The target is a phosphomevalonate dehydratase small subunit-like domain-containing protein from Ignicoccus.

Target sequence: MTLKAFSRQVFEMKEVCGRALLVENLGKAEVVKVKGRISFLGEVNPKEGKLYDGRSIANRILIAKGPKGSTVGAYVIYALKYYSNAPLAIIFEEESDPIVVSGSVVAGITHGDKFGRIDVSDGELCEVIVDHGKLCLRC

Starting nanobody, numbered sequentially along the chain: QVQLQESGGGLVQAGGSLRLSCAASGNLSSFISVGWYRQAPGKEREFVAGILLSLPIYADSVKGRFTISRDNAKNTVYLQMNSLKPEDTAVYYCAAFDVERLRFYWGQGTQVTVSS

Co-folded model of the target and the binder:
């Protein structure tokens, strides 16, 4: 880790905002950043609250480019809540789809989309807030 | 053990309507969704419509034409299909999702054929 990278974390706050599709819980959590699009059916174990790669998403900020494989994702999103493993928020760079929106609404999980490029690192601590009707990440 | 029984399929002319029924029996306590999937010859099974808890969800291809509803007293889910098109021709399956077992239970299917 360089001094510049450390200084950016301490002295340079990043903020990126997008459309607030559902606002429930807000606050600080670590980011779990999925490379590319996410399939909730194919990539999420709701009983363990983990991605297939072993990273926990429970109470964390899940970031992905957008959804893929839109068939039953809503049911897995609800199952995350059912098992007390829901993420704090589900954040997409691009537009969400009705399946993920529906799952987030039923599960009561903060969800936003159309953030554009989110230049944050996996594991970084960020805060989810609402600012002027938009959902924002402040890191 | 959960059992799902579909009914109401048949032959209908394009522009017509059908109403499918799915009667569910058994222990439904861990089931969070009941709905409909369909499979045309040579194609993969696809989602049509479902009720997640109390929220109806529709595939884009049927939105505005199909309506899903539930009669809790009869443990029955209905799919009202209006403005039917030949591309709606498929076997329609009732499906229920068990959140504790993380799997679907399926009915035997009912054929819907839409003639042009």
């Amino acid at each position: 880790m360089t001094l510049k990278a450390f200084s950016r974390q301490v002295f340079e706050m990043k903020e990126v905002c997008g459309r607030a599709l559902l606002v429930e819980n807000l606050g600080k959590a670590e980011v779990v950043k999925v490379k590319g699009r996410i399939s909730f059916l194919g990539e999420v174990n709701p009983k363990e609250g983990k991605l297939y790669d072993g990273r926990s998403i429970a109470n964390r900020i899940l970031i992905a480019k957008g959804p893929k494989g839109s068939t039953v994702g809503a049911y897995v999103i609800y199952a995350l809540k059912y098992y007390s493993n829901a993420p704090l928020a589900i954040i997409f760079e691009e537009e969400s789809d009705p399946i993920v929106v529906s799952g987030s609404v039923v599960a009561g999980i903060t969800h936003g989309d159309k953030f554009g490029r989110i230049d944050v690192s996996d594991g970084e601590l960020c805060e989810v807030i609402v600012d002027h009707g938009k959902l924002c990440l402040r890191c | 053990q959960v059992q799902l029984q579909e009914s109401g399929g048949g032959l209908v002319q394009a522009g017509g309507s059908l109403r499918l029924s799915c009667a569910a029996s058994g222990n439904l306590s861990s089931f969070i969704s009941v709905g409909w999937y369909r499979q045309a010859p040579g194609k993969e099974r696809e989602f049509v419509a479902g009720i997640l808890l109390s929220l109806p969800i529709y595939a884009d291809s049927v939105k505005g034409r199909f309506t899903i509803s539930r009669d809790n007293a009869k443990n029955t889910v209905y799919l009202q299909m209006n403005s039917l098109k030949p591309e709606d021709t498929a076997v329609y399956y009732c499906a229920a999702f068990d959140v504790e077992r993380l799997r679907f239970y399926w009915g035997q299917g009912t054929q819907v054929t839409v003639s042009s």

All structures and binding effects described here are computed predictions, and experiments might show something different.

## Gly50 to Leu

The Gly50 to Leu mutant likely engages the target less well than the starting nanobody, which serves as the reference. Gly50, in the binder's CDR2 loop, has no persistent contact with the target, and the mutant cannot be placed reliably. Leucine may crowd a spot where glycine, with no side chain, fits easily. Glycine stays.

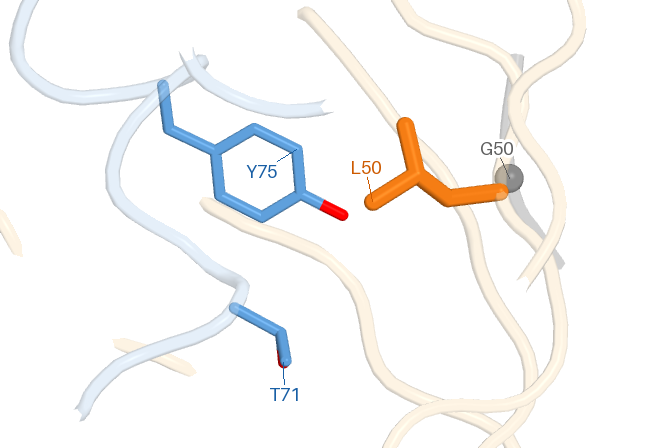
Binder Gly50 to Leu, with the old residue in gray, the new side chain in orange, and target Thr71 and Tyr75 in blue. Dashes in these pictures mark polar contacts in a single prediction; some don't hold up in repeat predictions, and the text doesn't count them.

## Leu52 to Asn

Given Leu52 to Asn in CDR2, binding is expected to be greatly diminished. Leu52 rests against Ala74, Tyr75 and Val106, a largely nonpolar patch on the target's helices. Asparagine is similar in size, but its amide probably loses water here without gaining good hydrogen bonds. No dependable complex emerges, and the reference stands.

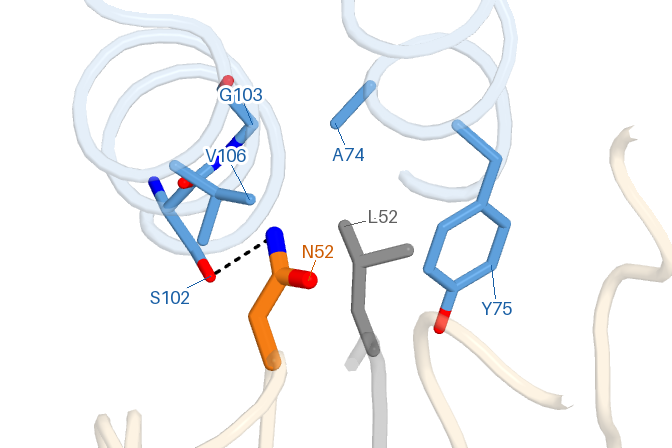
Binder Leu52 to Asn, beside target Ala74, Tyr75, Ser102, Gly103 and Val106.

## Leu55 to Gly

With Leu55 to Gly, the nanobody is predicted to bind far less tightly. This CDR2 leucine covers target Ser102 and Val106, one helical turn apart, whereas the mutant's position is uncertain. Glycine removes the covering side chain and may also loosen the loop. Leu55 is retained.

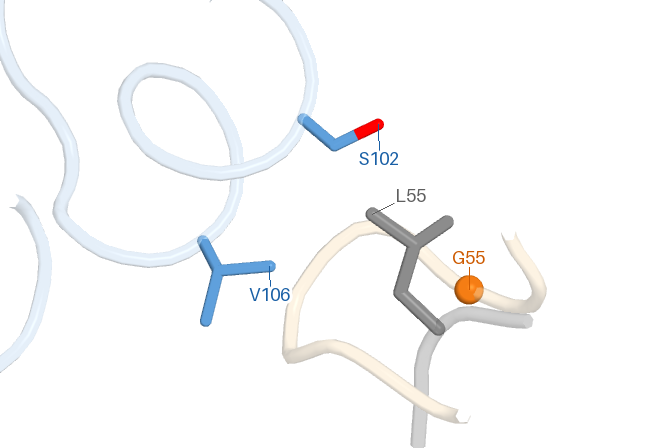
Binder Leu55 to Gly, overlaid on the reference pose, with target Ser102 and Val106.

## Leu52 to Val

Compared with the reference, Leu52 to Val produces much looser predicted binding and is discarded. Valine is nonpolar but shorter than leucine, and it branches next to the backbone, so it may fail to span target Ala74, Tyr75 and Val106. Its own contacts are unresolved, but hydrophobicity alone seems insufficient here.

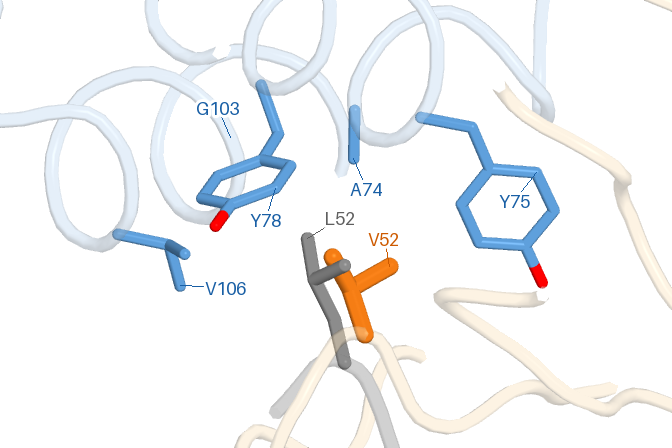
Binder Leu52 to Val, beside target Ala74, Tyr75, Tyr78, Gly103 and Val106.

## Ser30 to Arg

The Ser30 to Arg mutant is modelled as a worse binder than the reference. Ser30 lies in CDR1 and makes no steady contact with the target. Arginine adds length and positive charge, but yields no trustworthy arrangement of the two proteins. The contacts do not explain the loss, and serine stays.

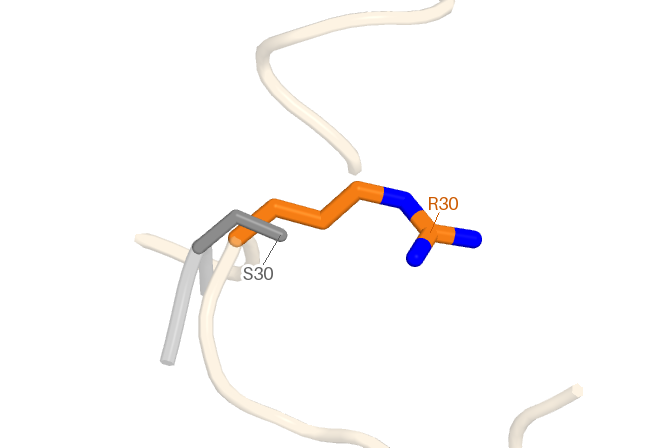
Binder Ser30 to Arg, with no target residue near enough to be drawn.

## Phe97 to Thr

The Phe97 to Thr mutant is one to drop, with far weaker computed binding. In the reference, this CDR3 phenylalanine lies against target Tyr75. The mutant finds no convincing fit, plausibly because a small, partly polar side chain cannot replace the broad contact between two aromatic residues.

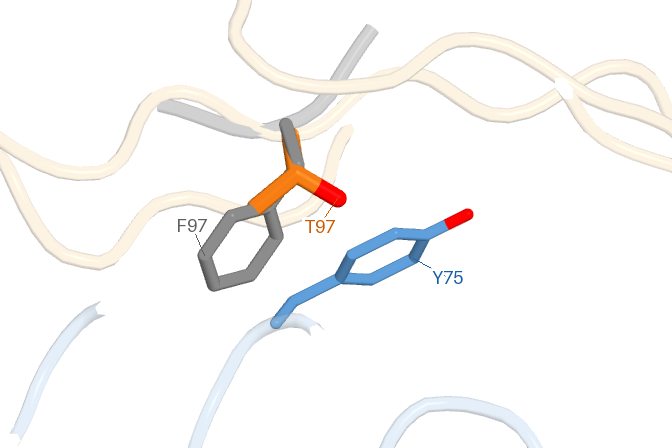
Binder Phe97 to Thr, beside target Tyr75.

## Gly50 to Ile

The Gly50 to Ile mutant's engagement with the target likely fades, so the reference is unchanged. Glycine has no lasting target contact to lose, and none can be assigned to isoleucine with confidence. Taken with the leucine result, this suggests that there is little room for a bulky side chain.

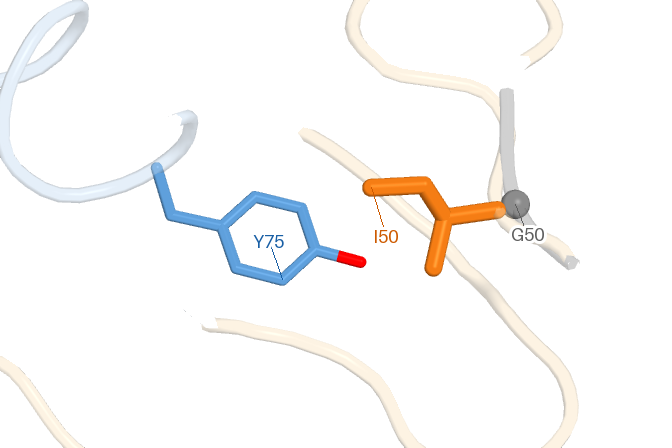
Binder Gly50 to Ile, near target Tyr75.

## Leu52 to Phe

Given Leu52 to Phe, the model expects improved binding. Phenylalanine keeps leucine's contacts with target Ala74, Tyr75 and Val106 and also reaches Tyr78, Ser102 and Gly103. Glycine in a helix often leaves a shallow hollow, and the larger, flat ring probably fills the space beside target Gly103 more completely. The Phe52 mutant becomes the reference.

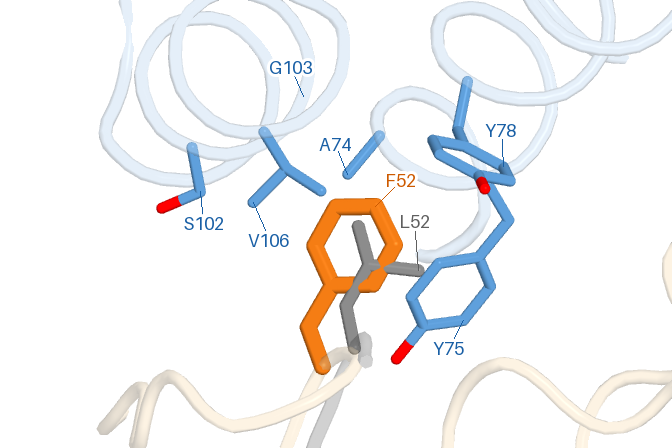
Binder Leu52 to Phe, among target Ala74, Tyr75, Tyr78, Ser102, Gly103 and Val106.

## Ile32 to Gly

With Ile32 to Gly, the modelled nanobody appears to bind much less tightly. Ile32, in CDR1, touches both Tyr75 and Tyr78 of the target. The mutant has no well-defined placement, and losing the hydrocarbon bridge between these tyrosines is a likely cause. Isoleucine is kept.

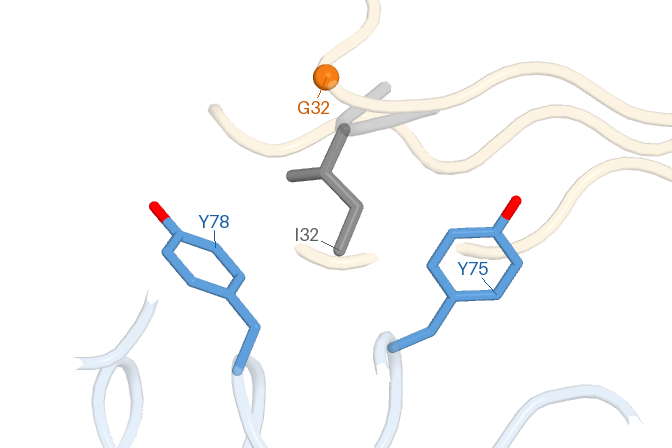
Binder Ile32 to Gly, beside target Tyr75 and Tyr78.

## Ser33 to Thr

Ser33 to Thr produces far looser computed binding than the reference and is set aside. In the reference, this CDR1 serine sits against target Tyr75 and forms a hydrogen bond with it. Threonine preserves the hydroxyl, yet gives no reliable complex. Its extra methyl group may clash in a tight space or turn the hydroxyl away from its partner.

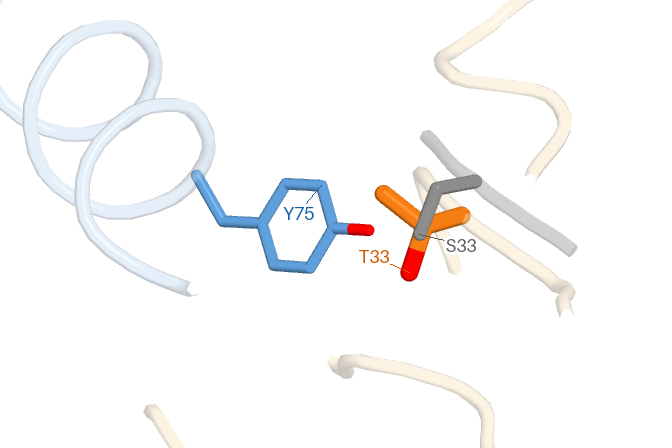
Binder Ser33 to Thr, beside target Tyr75.

## Phe97 to Ile

The Phe97 to Ile mutant is predicted to be a much worse binder than the reference. It gives up the ring that meets target Tyr75, and where isoleucine would sit is unclear. Since nonpolar isoleucine fares badly, as threonine does, shape or aromatic character probably matters beyond polarity. Phe97 remains.

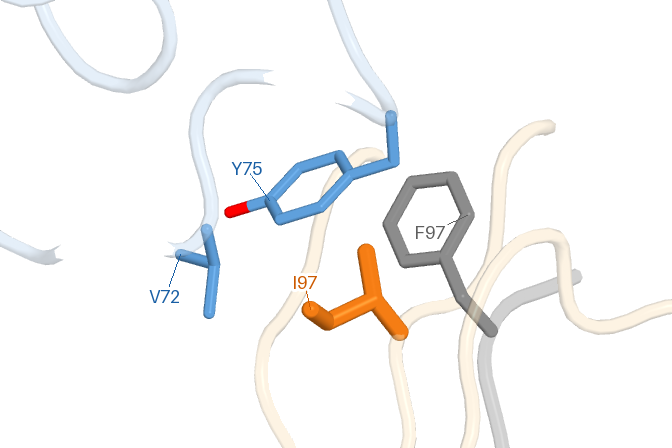
Binder Phe97 to Ile, near target Val72 and Tyr75.

## Ile57 to Leu

The Ile57 to Leu mutant is one to keep, with better predicted binding. Ile57, in CDR2, presses against target Ser102, while leucine only grazes it, so the contacts do not account for the gain. Moving the side-chain branch away from the backbone might ease the local conformation. The reference now carries Phe52 and Leu57.

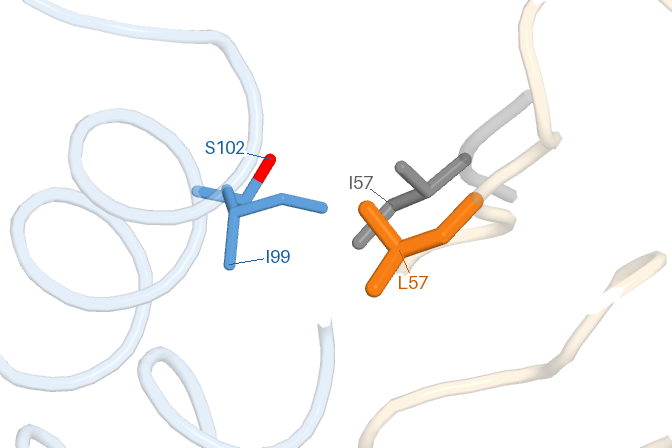
Binder Ile57 to Leu, near target Ile99 and Ser102.

## Phe52 to Thr

The Phe52 to Thr mutant's hold on the target likely weakens sharply. In the current reference, the ring contacts target Ala74, Tyr75, Tyr78, Gly103 and Val106, whereas the mutant's binding geometry is undetermined. Threonine combines valine's short reach with a polar group, and presumably leaves much of this patch uncovered. Phe52 stays.

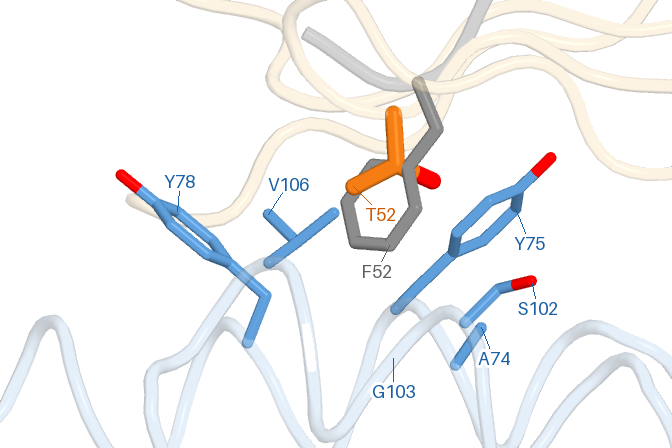
Binder Phe52 to Thr, among target Ala74, Tyr75, Tyr78, Ser102, Gly103 and Val106.

## Leu55 to Asp

Given Leu55 to Asp, expected binding falls steeply, and the mutation is rejected. Leucine's contacts with target Ser102 and Val106 give way to an uncertain interface. Burying a carboxylate against valine would be costly, although the poor result with glycine suggests that losing leucine's nonpolar surface may be damaging enough.

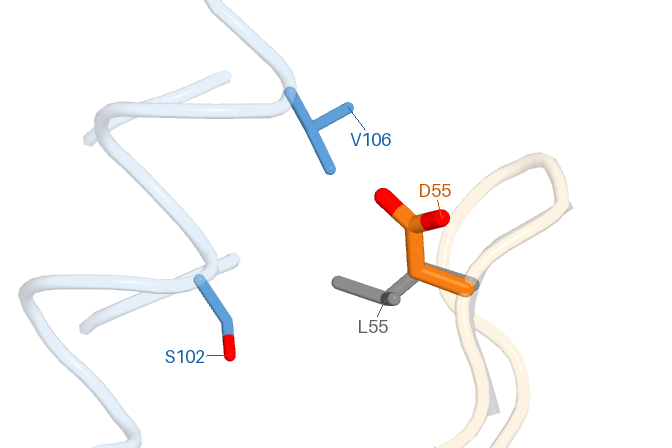
Binder Leu55 to Asp, overlaid on the reference pose, with target Ser102 and Val106.

## Val99 to Pro

With Val99 to Pro, the nanobody appears in the model to bind far less tightly. Val99, in CDR3, nestles against target Ala79 and Tyr82, and its backbone forms a hydrogen bond with target Tyr83. Proline restricts the backbone and lacks an amide hydrogen, so it may disturb both kinds of interaction, though no credible complex is available to confirm this. Valine is retained.

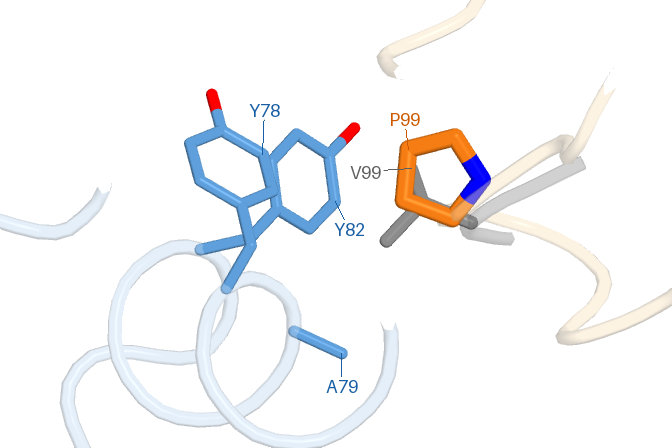
Binder Val99 to Pro, beside target Tyr78, Ala79 and Tyr82.

## Phe52 to Leu

Reverting Phe52 to Leu produces looser predicted binding than the reference. Leucine still meets target Ala74, Tyr75 and Val106, but loses Tyr78 and Gly103. This supports the inference that the ring's advantage lies in its wider reach, and Phe52 is carried forward.

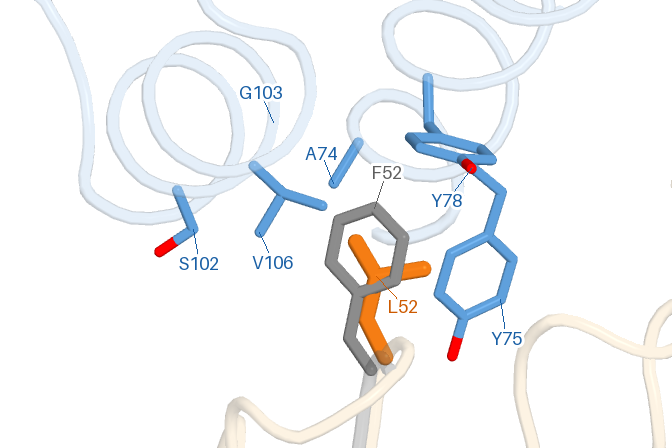
Binder Phe52 to Leu, among target Ala74, Tyr75, Tyr78, Ser102, Gly103 and Val106.

## Phe104 to Met

The Phe104 to Met mutant is computed to be a better binder than the reference, and replaces it. Both side chains at this CDR3 position lie against target Val72 and Tyr75, so the contacts alone do not explain the difference. Flexible, unbranched methionine may conform to the same surface more easily than a rigid ring.

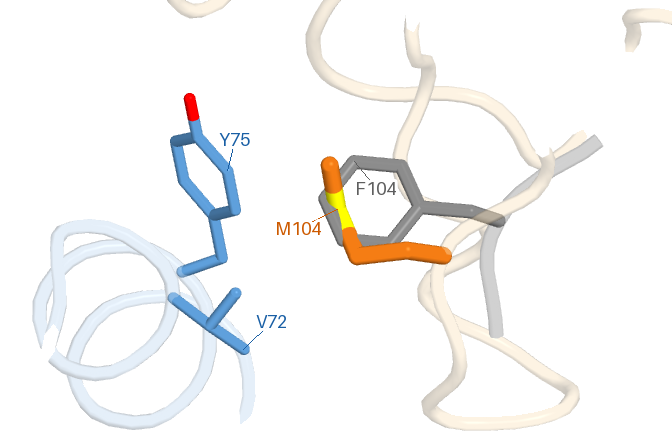
Binder Phe104 to Met, beside target Val72 and Tyr75.

## Phe97 to Met

The Phe97 to Met mutant is dropped, as it is expected to bind far worse. Phe97 contacts target Val72 and Tyr75 in this reference, and the mutant cannot be positioned with any certainty. The exchange that helps at binder position 104 thus hurts here, against the same target residues. As with threonine and isoleucine, the missing ring is the likely reason.

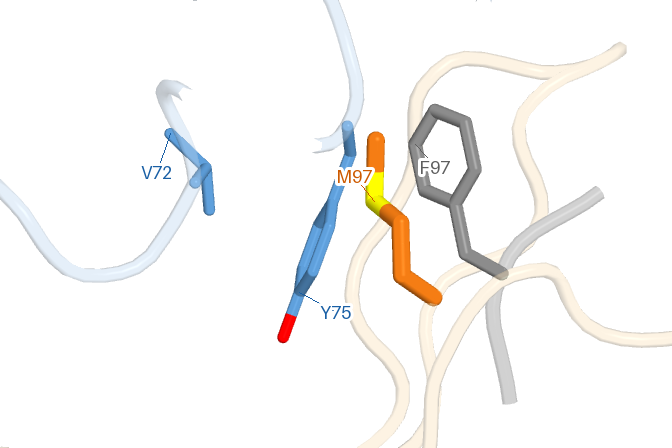
Binder Phe97 to Met, beside target Val72 and Tyr75.

## What the target asks of a binder

The best design combines Leu52 to Phe, Ile57 to Leu and Phe104 to Met. It is predicted to bind far better than the starting nanobody, with moderate confidence in the modelled interface.

Final sequence: QVQLQESGGGLVQAGGSLRLSCAASGNLSSFISVGWYRQAPGKEREFVAGIFLSLPLYADSVKGRFTISRDNAKNTVYLQMNSLKPEDTAVYYCAAFDVERLRMYWGQGTQVTVSS

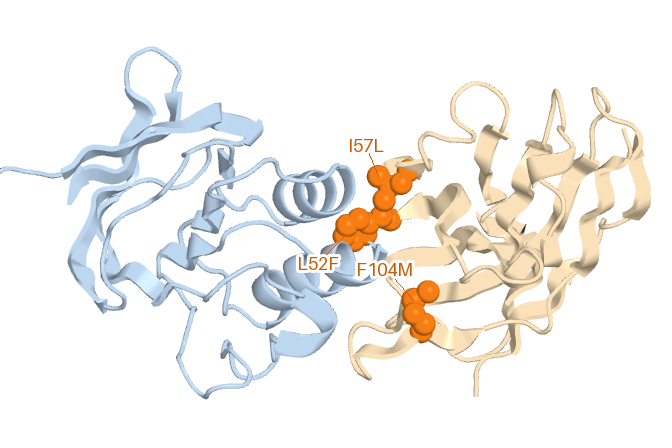
The final complex, with the target in pale blue, the binder in pale orange and the side chains that differ from the start as orange spheres.

The predictions favor a closely fitted, mostly nonpolar surface against the target's helices, centered on target Tyr75 and extending to Val72, Tyr78 and Val106. On the binder, they favor phenylalanine at 52 and 97, aliphatic side chains such as Ile32 and Leu55, and a small serine at 33. Leucine is preferred to isoleucine at 57 and methionine to phenylalanine at 104, for less evident reasons. Binder Val99 supplies both packing and a backbone hydrogen bond.

Other modelled contacts are untested by mutation. Binder Tyr37 and Phe47 meet target Thr71, and binder Leu53 covers target Tyr78 and Val106. Binder Glu100 forms hydrogen bonds with target Lys47 and Tyr82, while binder Leu102 rests on target Pro46 and Lys47.

In the binder, the predictions argue against bulk at 50, arginine at 30, glycine at 32, threonine at 33 and proline at 99. They also disfavor short or polar residues at 52 and 55, and loss of the ring at 97.